Shaping a nanobody against a Flavobacteriaceae histidine kinase

A histidine projects from one helix of the target, a histidine kinase from Flavobacteriaceae (possibly a single domain of it), and the starting nanobody surrounds it with tryptophan, leucine, serine and phenylalanine side chains. An aspartate lies about a turn away, and farther along the site the nanobody's CDR3 reaches into a hydrophobic patch between helices. Every complex described here is a computed model, and every outcome is a prediction drawn from it rather than a measurement.

Target sequence: MSKHDFESAITKLISLKNSFDVFLKNNASQDSFEKIESDTEFGKAVAEIFNENKDNPNAKNLDFQYKKLIQIANDIQHLKTVNDNTLPDWLEDELEAVFKKIKDLLAILEKELN

Starting nanobody: QVQLQESGGGLVQAGGSLRLSCAASGNIDSISWTGWYRQAPGKERELVASIFRNGYTAYADSVKGRFTISRDNAKNTVYLQMNSLKPEDTAVYYCAAQGAPTSSGQRILSNDNIYWGQGTQVTVSS

Predicted starting complex, target first:
């Protein structure tokens, strides 16, 4: 993956971000949970980059940031089950920061590994 | 791997109070949220209260103003203070915690990292 297709990884990231945007806007929607749960493509890309570059600090951080996305999705799902209220701003802020960091890391890794 | 141990359940008269405890052990530095669920006979398990690593708390509407969730970081213990108890609060109360994902290939919204205690019975008599 890393030597072949960072453009595809970015496309997959955009798709995942769109799924999260829907997830944030819909209170307790089963359809939005299903869209995120079924979107495995970016996770596969991250795993491939990390497994091929385990000693690279930026690949390690990419893996870490993706795991934070998983955690944030679980936090959102959890809060939506307590009540169907609007999500707190700190969750949206965390999500935005993690997506930005992932995008930056992919750009760095493209330069390092191509 | 997180282990959760509940305590503090029992029998109490309506209007009374109980405090539940959930002691956590194992890889606790990675816990995002800890929550209390309850399940009454014939009903689905419902989330009652949650506390997040950053201290944010959330409550089900049915318990707001009566229940308070808190955390003692020195003891790695989360508490549920239950005041003004009603017979409707009778249930088995479960502690649950969300741990860190184990793999980047893991699907988003996987339940693999949720840990559960064994539950503690709360019975509120009229």

Residues are numbered sequentially along each chain, without an antibody scheme, and all substitutions are in the binder.

Round 1. Y59W enlarges a CDR2 tyrosine that only grazes the target's V82. Predicted affinity is essentially unchanged, and the starting design stays. The tryptophan reaches V82 no better, which suggests that this side chain is too peripheral for a larger ring to matter.

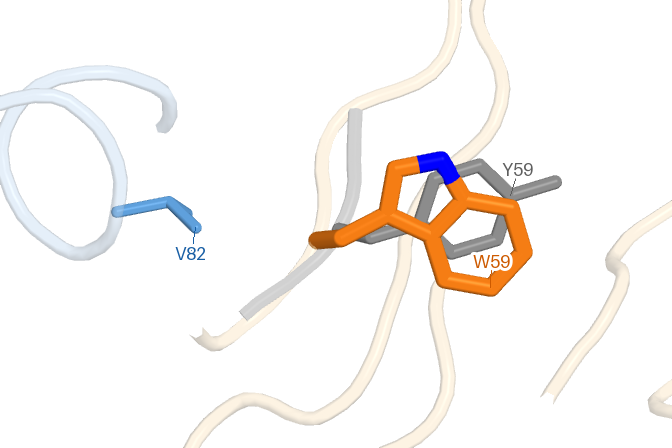
Y59W beside target V82, with the old side chain in gray, the new one in orange and the target in blue. The close-ups each come from a single predicted structure, whose polar contacts are dashed; a bond that most other predictions lack is treated as absent in the text.

Round 2. S50N lengthens the CDR2 serine that hydrogen-bonds to the target's histidine, H78. The variant is predicted to bind more weakly and is set aside. Asparagine keeps the hydrogen bond, but the binder's F52 loses contact with H78, so the extra bulk probably disturbs the fit around the histidine.

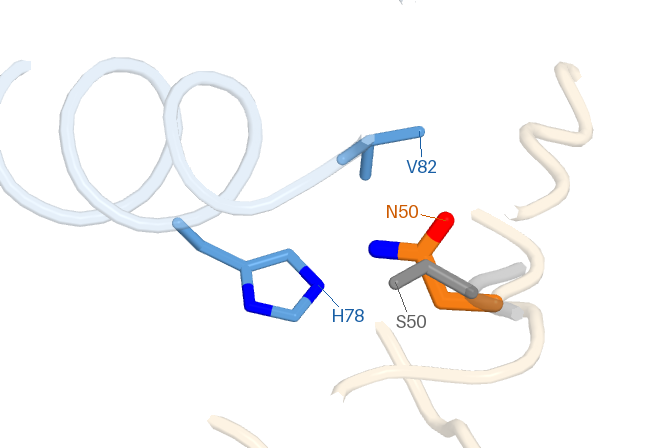
S50N with target H78 and V82.

Round 3. S104N changes a CDR3 serine that lies against the target's V46 and A47 and hydrogen-bonds to its D63. The prediction hardly moves, so serine stays. Asparagine only brushes target A47 and N51, and the binder's I108 loses contact with target L16. The bond to D63 seems to be worth little.

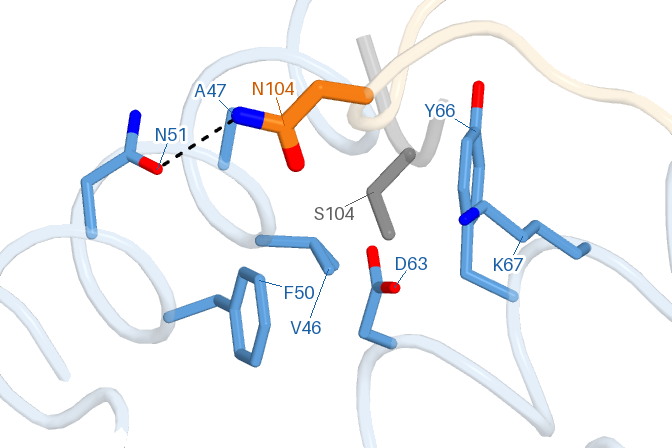
S104N among target V46, A47, N51 and D63.

Round 4. W33Y exchanges one aromatic for another in CDR1, where the tryptophan rests on target H78. This is expected neither to help nor to hurt, and it is not kept. Tyrosine still lies against H78 and adds a hydrogen bond to it, which may make up for its smaller ring.

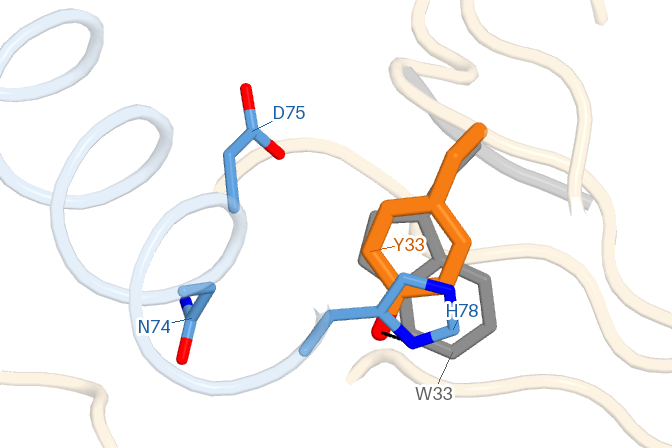
W33Y with target N74, D75 and H78.

Round 5. W33N removes that same ring from target H78, while T102W enlarges a CDR3 threonine at the fringe of target K67. The pair gives a predicted loss and is dropped. N33 stays against H78 and hydrogen-bonds to it and to target D75, and W102 remains marginal. The pose shifts, however, and CDR3 loses contacts with target V46, A47 and N74. New hydrogen bonds apparently do not offset the disturbance, which either substitution could have caused.

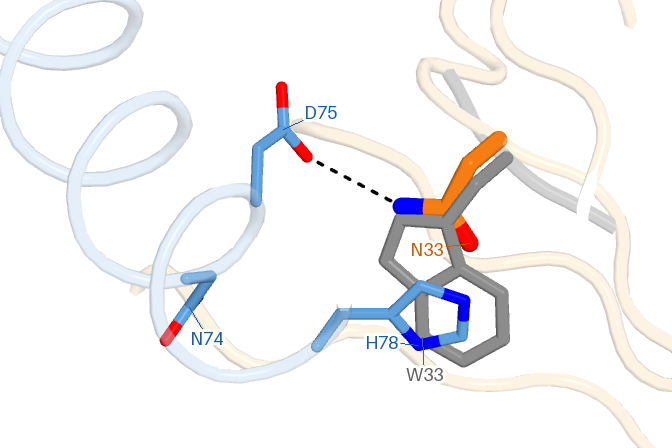
W33N with target N74, D75 and H78.

Round 6. N54Y puts a ring in place of the CDR2 asparagine that touches target W90. Predicted binding is about the same, and asparagine is retained. Tyrosine keeps the W90 contact and hydrogen-bonds to target E94, while the binder's R53 forms salt bridges with target D75 and E94. The binder's S32 gives up its bond to D75, so the rearrangement may largely trade one polar interaction for another.

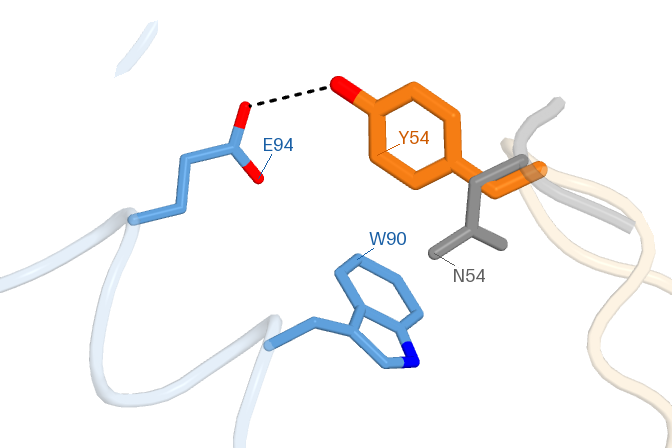
N54Y beside target W90 and E94.

Round 7. S50K replaces the serine bonded to target H78 with a long, positively charged side chain. Predicted affinity is far lower, and the substitution is rejected. The model finds no reliable placement for the binder, so there are no contacts to interpret. Lysine is plausibly too large for the space beside the histidine.

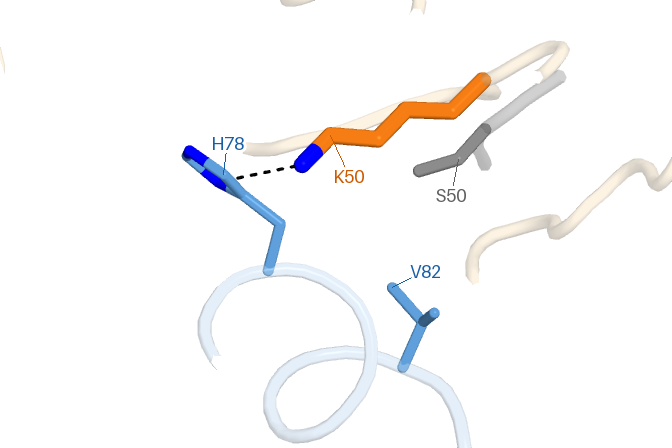
S50K with target H78 and V82.

Round 8. S32G strips the side chain from a CDR1 serine that touches target Q71 and bonds to D75, and S50F puts a ring where serine bonds to target H78. Together they are predicted to weaken binding, and neither is kept. Glycine loses the D75 bond. Phenylalanine meets target H78, L79 and V82, but the binder's F52 loses H78 and its Y56 loses L79. The new ring seems to displace its neighbours, though its effect cannot be separated from the glycine's.

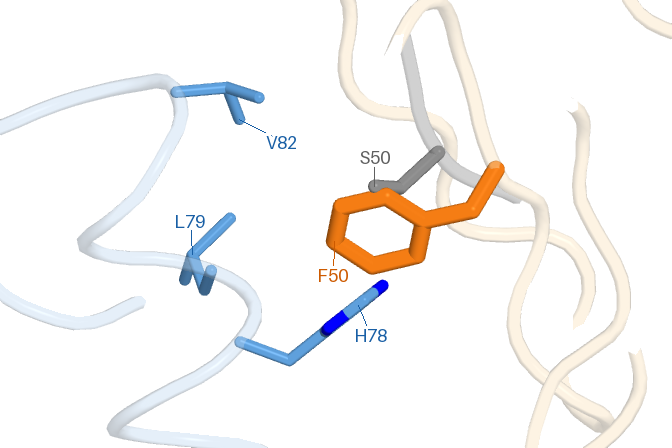
S50F with target H78, L79 and V82.

Round 9. S103L makes a CDR3 position hydrophobic where serine only skims target K67 and I70. There is no clear predicted gain or loss, and the starting design remains the best design so far. Leucine settles against target Y66, K67 and I70, while the binder's S104 lets go of target V46, A47 and D63. The loop appears to redistribute its contacts without improving them overall.

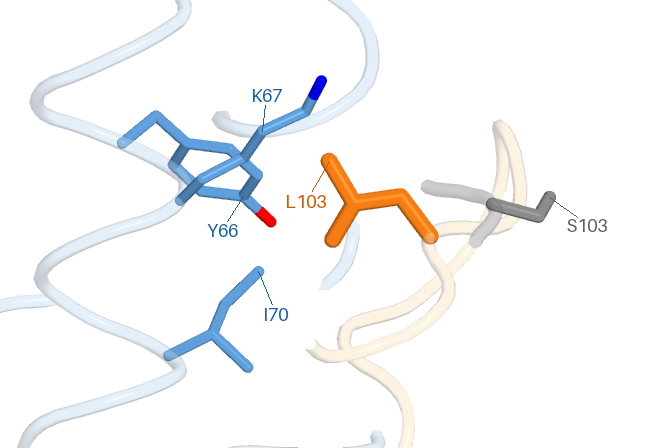
S103L with target Y66, K67 and I70, the old binder superposed on the new pose.

Round 10. Q98I swaps the CDR3 glutamine lying against target N74 for a branched, nonpolar residue. This is expected to hurt badly, and glutamine stays. No trustworthy pose emerges, so the reason is a guess from chemistry: isoleucine's side chain cannot hydrogen-bond to the polar surface around N74.

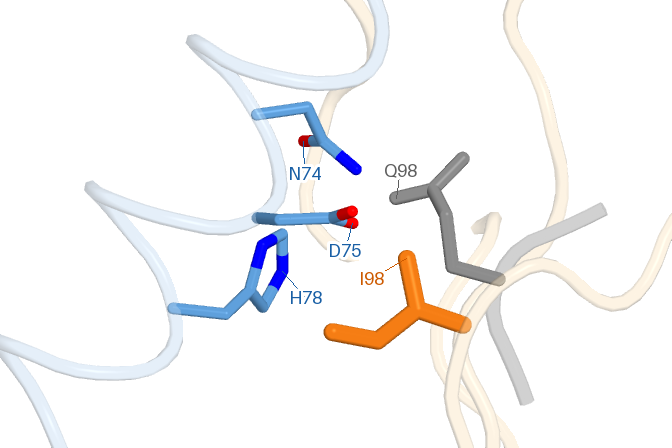
Q98I near target N74, D75 and H78.

Round 11. L109G removes a CDR3 side chain that contacts target F33, I36, E37 and A73. The variant is predicted to bind more tightly and becomes the best design so far. The glycine backbone hydrogen-bonds to target N74, and the binder's framework residue L47 picks up target T81. Shedding hydrophobic contact is usually costly, but here glycine may let the loop take a conformation that leucine hindered.

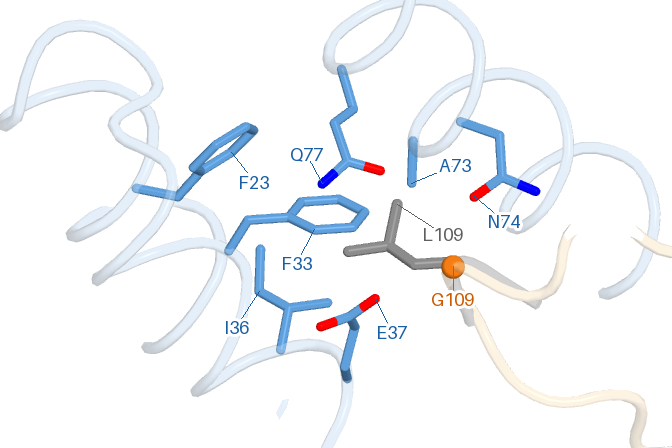
L109G with target F33, I36, E37, A73 and N74.

Round 12. I108F enlarges the adjacent isoleucine, which now touches target L16, F20, F33, I36 and I70. Predicted affinity is higher, and the substitution is carried forward with L109G. The ring gives up I36 but keeps the others and extends to target D39, Y66, L69 and A73. It probably fills this largely hydrophobic pocket between the helices more completely.

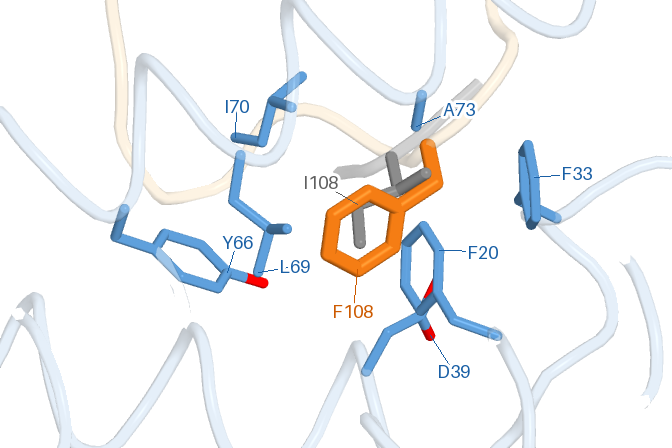
I108F among target F20, F33, Y66, L69, I70 and A73.

Round 13. S104P replaces a serine that, in the current model, bonds to target D63 and leans on Y66. The result is a predicted gain, and proline joins the design. It sits against target A47 and F50, while the binder's F108 loses touch with target F33 and D39. Asparagine also gave up the D63 bond without a predicted penalty, so the benefit likely comes from proline's nonpolar contact, its stiffening of the loop, or both.

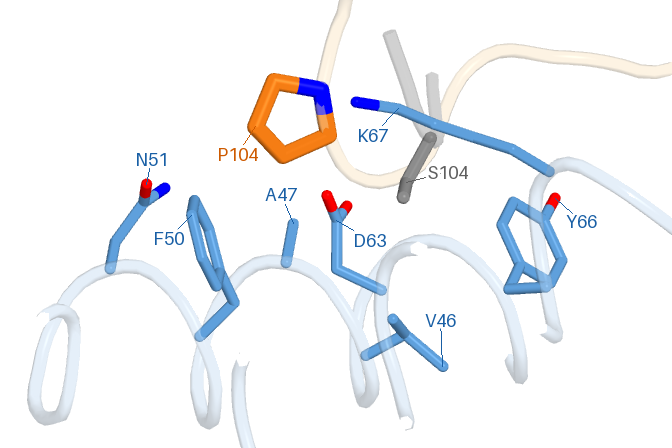
S104P with target A47, F50, D63 and Y66.

Round 14. F52Y adds a hydroxyl to the CDR2 ring that lies among target D75, H78, L79 and W90, and G105D puts an acid at a CDR3 glycine loosely adjoining target G43, A47 and Y66. The pair is predicted to weaken binding greatly and is discarded. Y52 hydrogen-bonds to H78, but the binder's S50 loses its hold on that histidine, and D105 finds no stable partner. The hydroxyl may compete for H78, or the loop may need its glycine; this round cannot tell which.

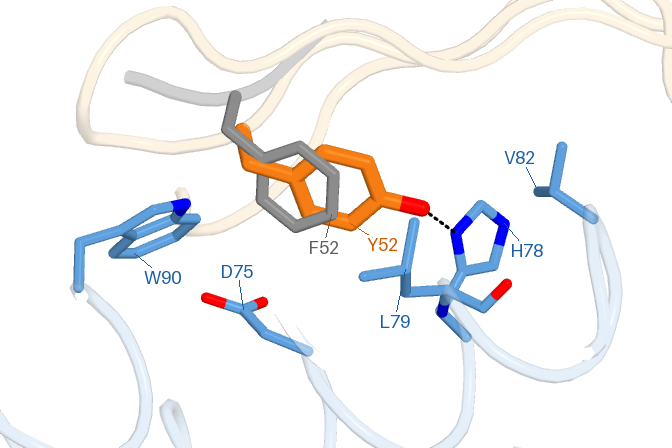
F52Y with target D75, H78, L79 and W90.

Round 15. A100P alters a CDR3 alanine in only faint contact with target Q71. The predicted loss is large, and alanine stays. Proline engages Q71 no more closely, while the binder's P101 loses Q71 and its R107 loses target T40. These modest changes do not explain so large an effect, though consecutive prolines may strain the backbone.

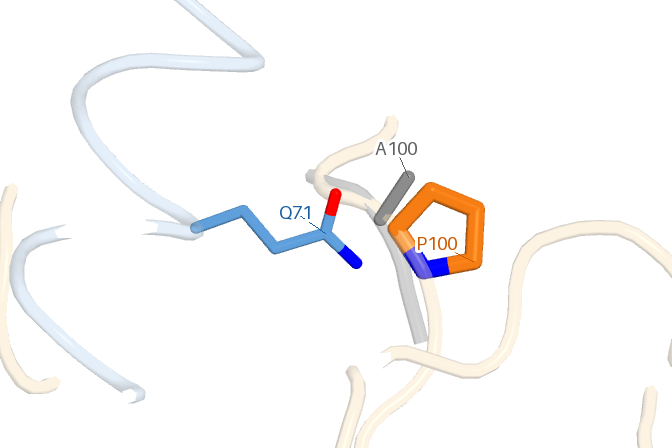
A100P beside target Q71.

Round 16. T102D places an acid where threonine grazes target K67, and F108L shrinks the ring lodged among target L16, F20, I36, Y66, L69, I70 and A73. This design is predicted to bind far more weakly and is not kept. Aspartate forms no salt bridge with K67, and leucine falls short of Y66, L69 and A73. An underfilled pocket would agree with round 12, although the aspartate may share the blame.

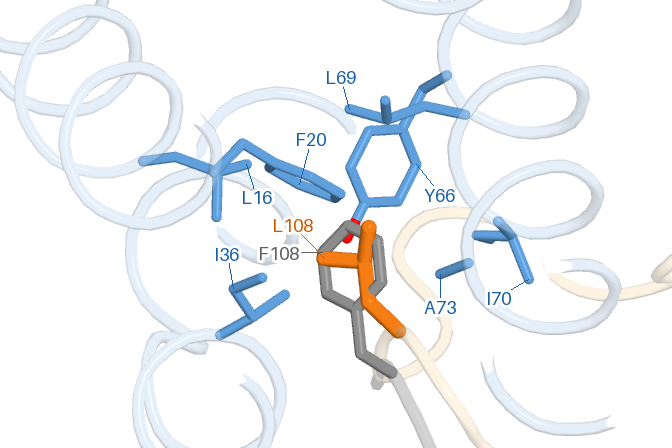
F108L among target L16, F20, I36, Y66, L69, I70 and A73.

Round 17. F52K puts a flexible cation in place of the ring that touches target D75, H78, L79 and W90. Predicted affinity is much lower, so phenylalanine stays. Lysine forms a salt bridge with D75 and still reaches W90, but it loses H78 and L79, and the binder's S32 and N54 lose D75 and W90 respectively. A charge pair seems a poor exchange for the ring's broad nonpolar face.

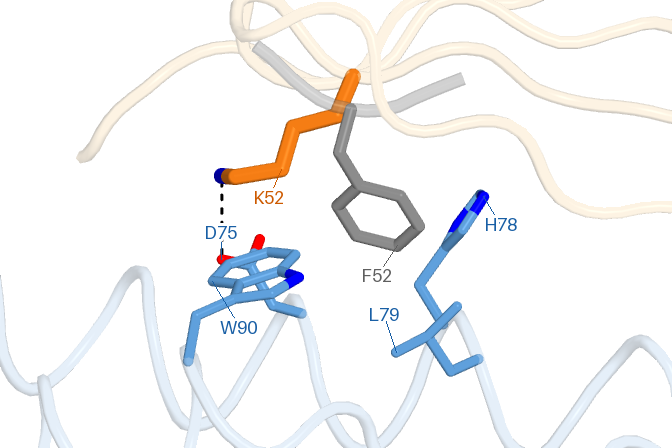
F52K with target D75, H78, L79 and W90.

Round 18. F52H offers the same target residues a smaller, polar ring. It is expected to hurt, though less than lysine, and is also dropped. Histidine hydrogen-bonds to target D75 and touches W90, but again H78 and L79 are lost. Both single substitutions point to a need for a hydrophobic ring that spans this surface.

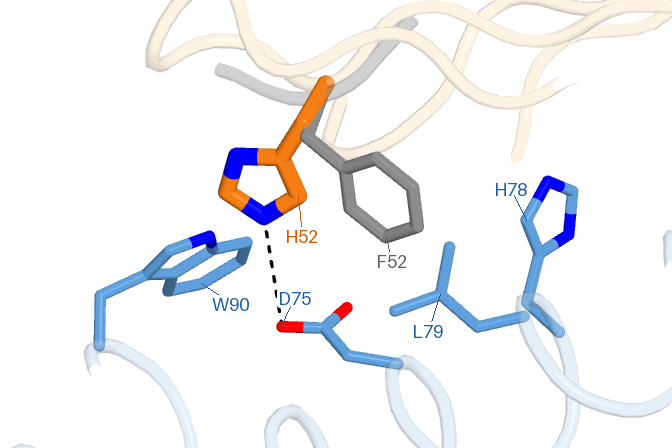
F52H with target D75, H78, L79 and W90.

Round 19. S32R lengthens the serine bonded to target D75, and S50T adds a methyl group to the serine that touches and bonds to target H78. The pair is predicted to strengthen binding, and both are kept. Arginine lies along target Q71 and forms salt bridges with D75 and E94. Threonine preserves the interactions with H78, which the binder's framework residue Y37 now also engages, and the binder's W33 bonds to D75. Charge complementarity and a snugger fit at the histidine are both plausible reasons, but neither substitution is tested alone.

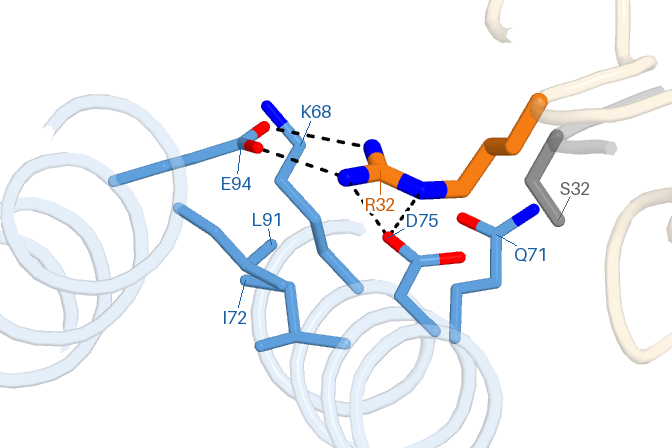
S32R with target Q71, D75 and E94.

The best design overall comes from round 19 and carries S32R, S50T, S104P, I108F and L109G. It is predicted to bind far more tightly than the starting nanobody, and its interface is modelled with confidence.

Final nanobody: QVQLQESGGGLVQAGGSLRLSCAASGNIDSIRWTGWYRQAPGKERELVATIFRNGYTAYADSVKGRFTISRDNAKNTVYLQMNSLKPEDTAVYYCAAQGAPTSPGQRFGSNDNIYWGQGTQVTVSS

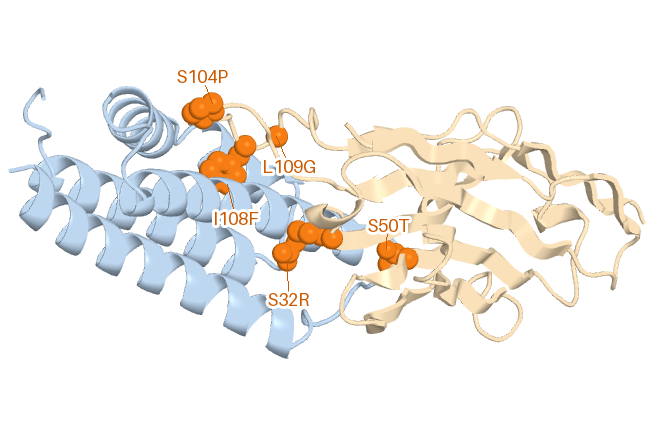
The whole final complex, with the target in pale blue, the binder in pale orange and the side chains that differ from the start as orange spheres.

The predictions favor a binder that holds two parts of this target. Around target H78, they favor a small hydroxyl side chain at binder position 50, an aromatic at 33 (tryptophan and tyrosine fare alike), and phenylalanine at 52 to span target H78, L79 and W90. Arginine at binder position 32 complements target D75 and E94, although its predicted benefit is seen only together with T50. Glutamine at 98 suits the adjoining polar stretch, hydrogen-bonding to target Q71, N74 and D75 in the final model.

At the hydrophobic patch, the predictions favor phenylalanine at binder position 108, in the pocket lined by target L16, F20, Y66 and L69, with glycine next to it at 109 and proline at 104 against target A47 and F50. They argue against side chains larger than threonine at 50, polar or charged replacements at 52, isoleucine at 98, proline at 100 and probably a smaller residue at 108. Extra bulk at 54, 59 or 103 brings no predicted gain, and a new hydrogen bond or salt bridge is not expected to help when it costs the close fit around the target's histidine.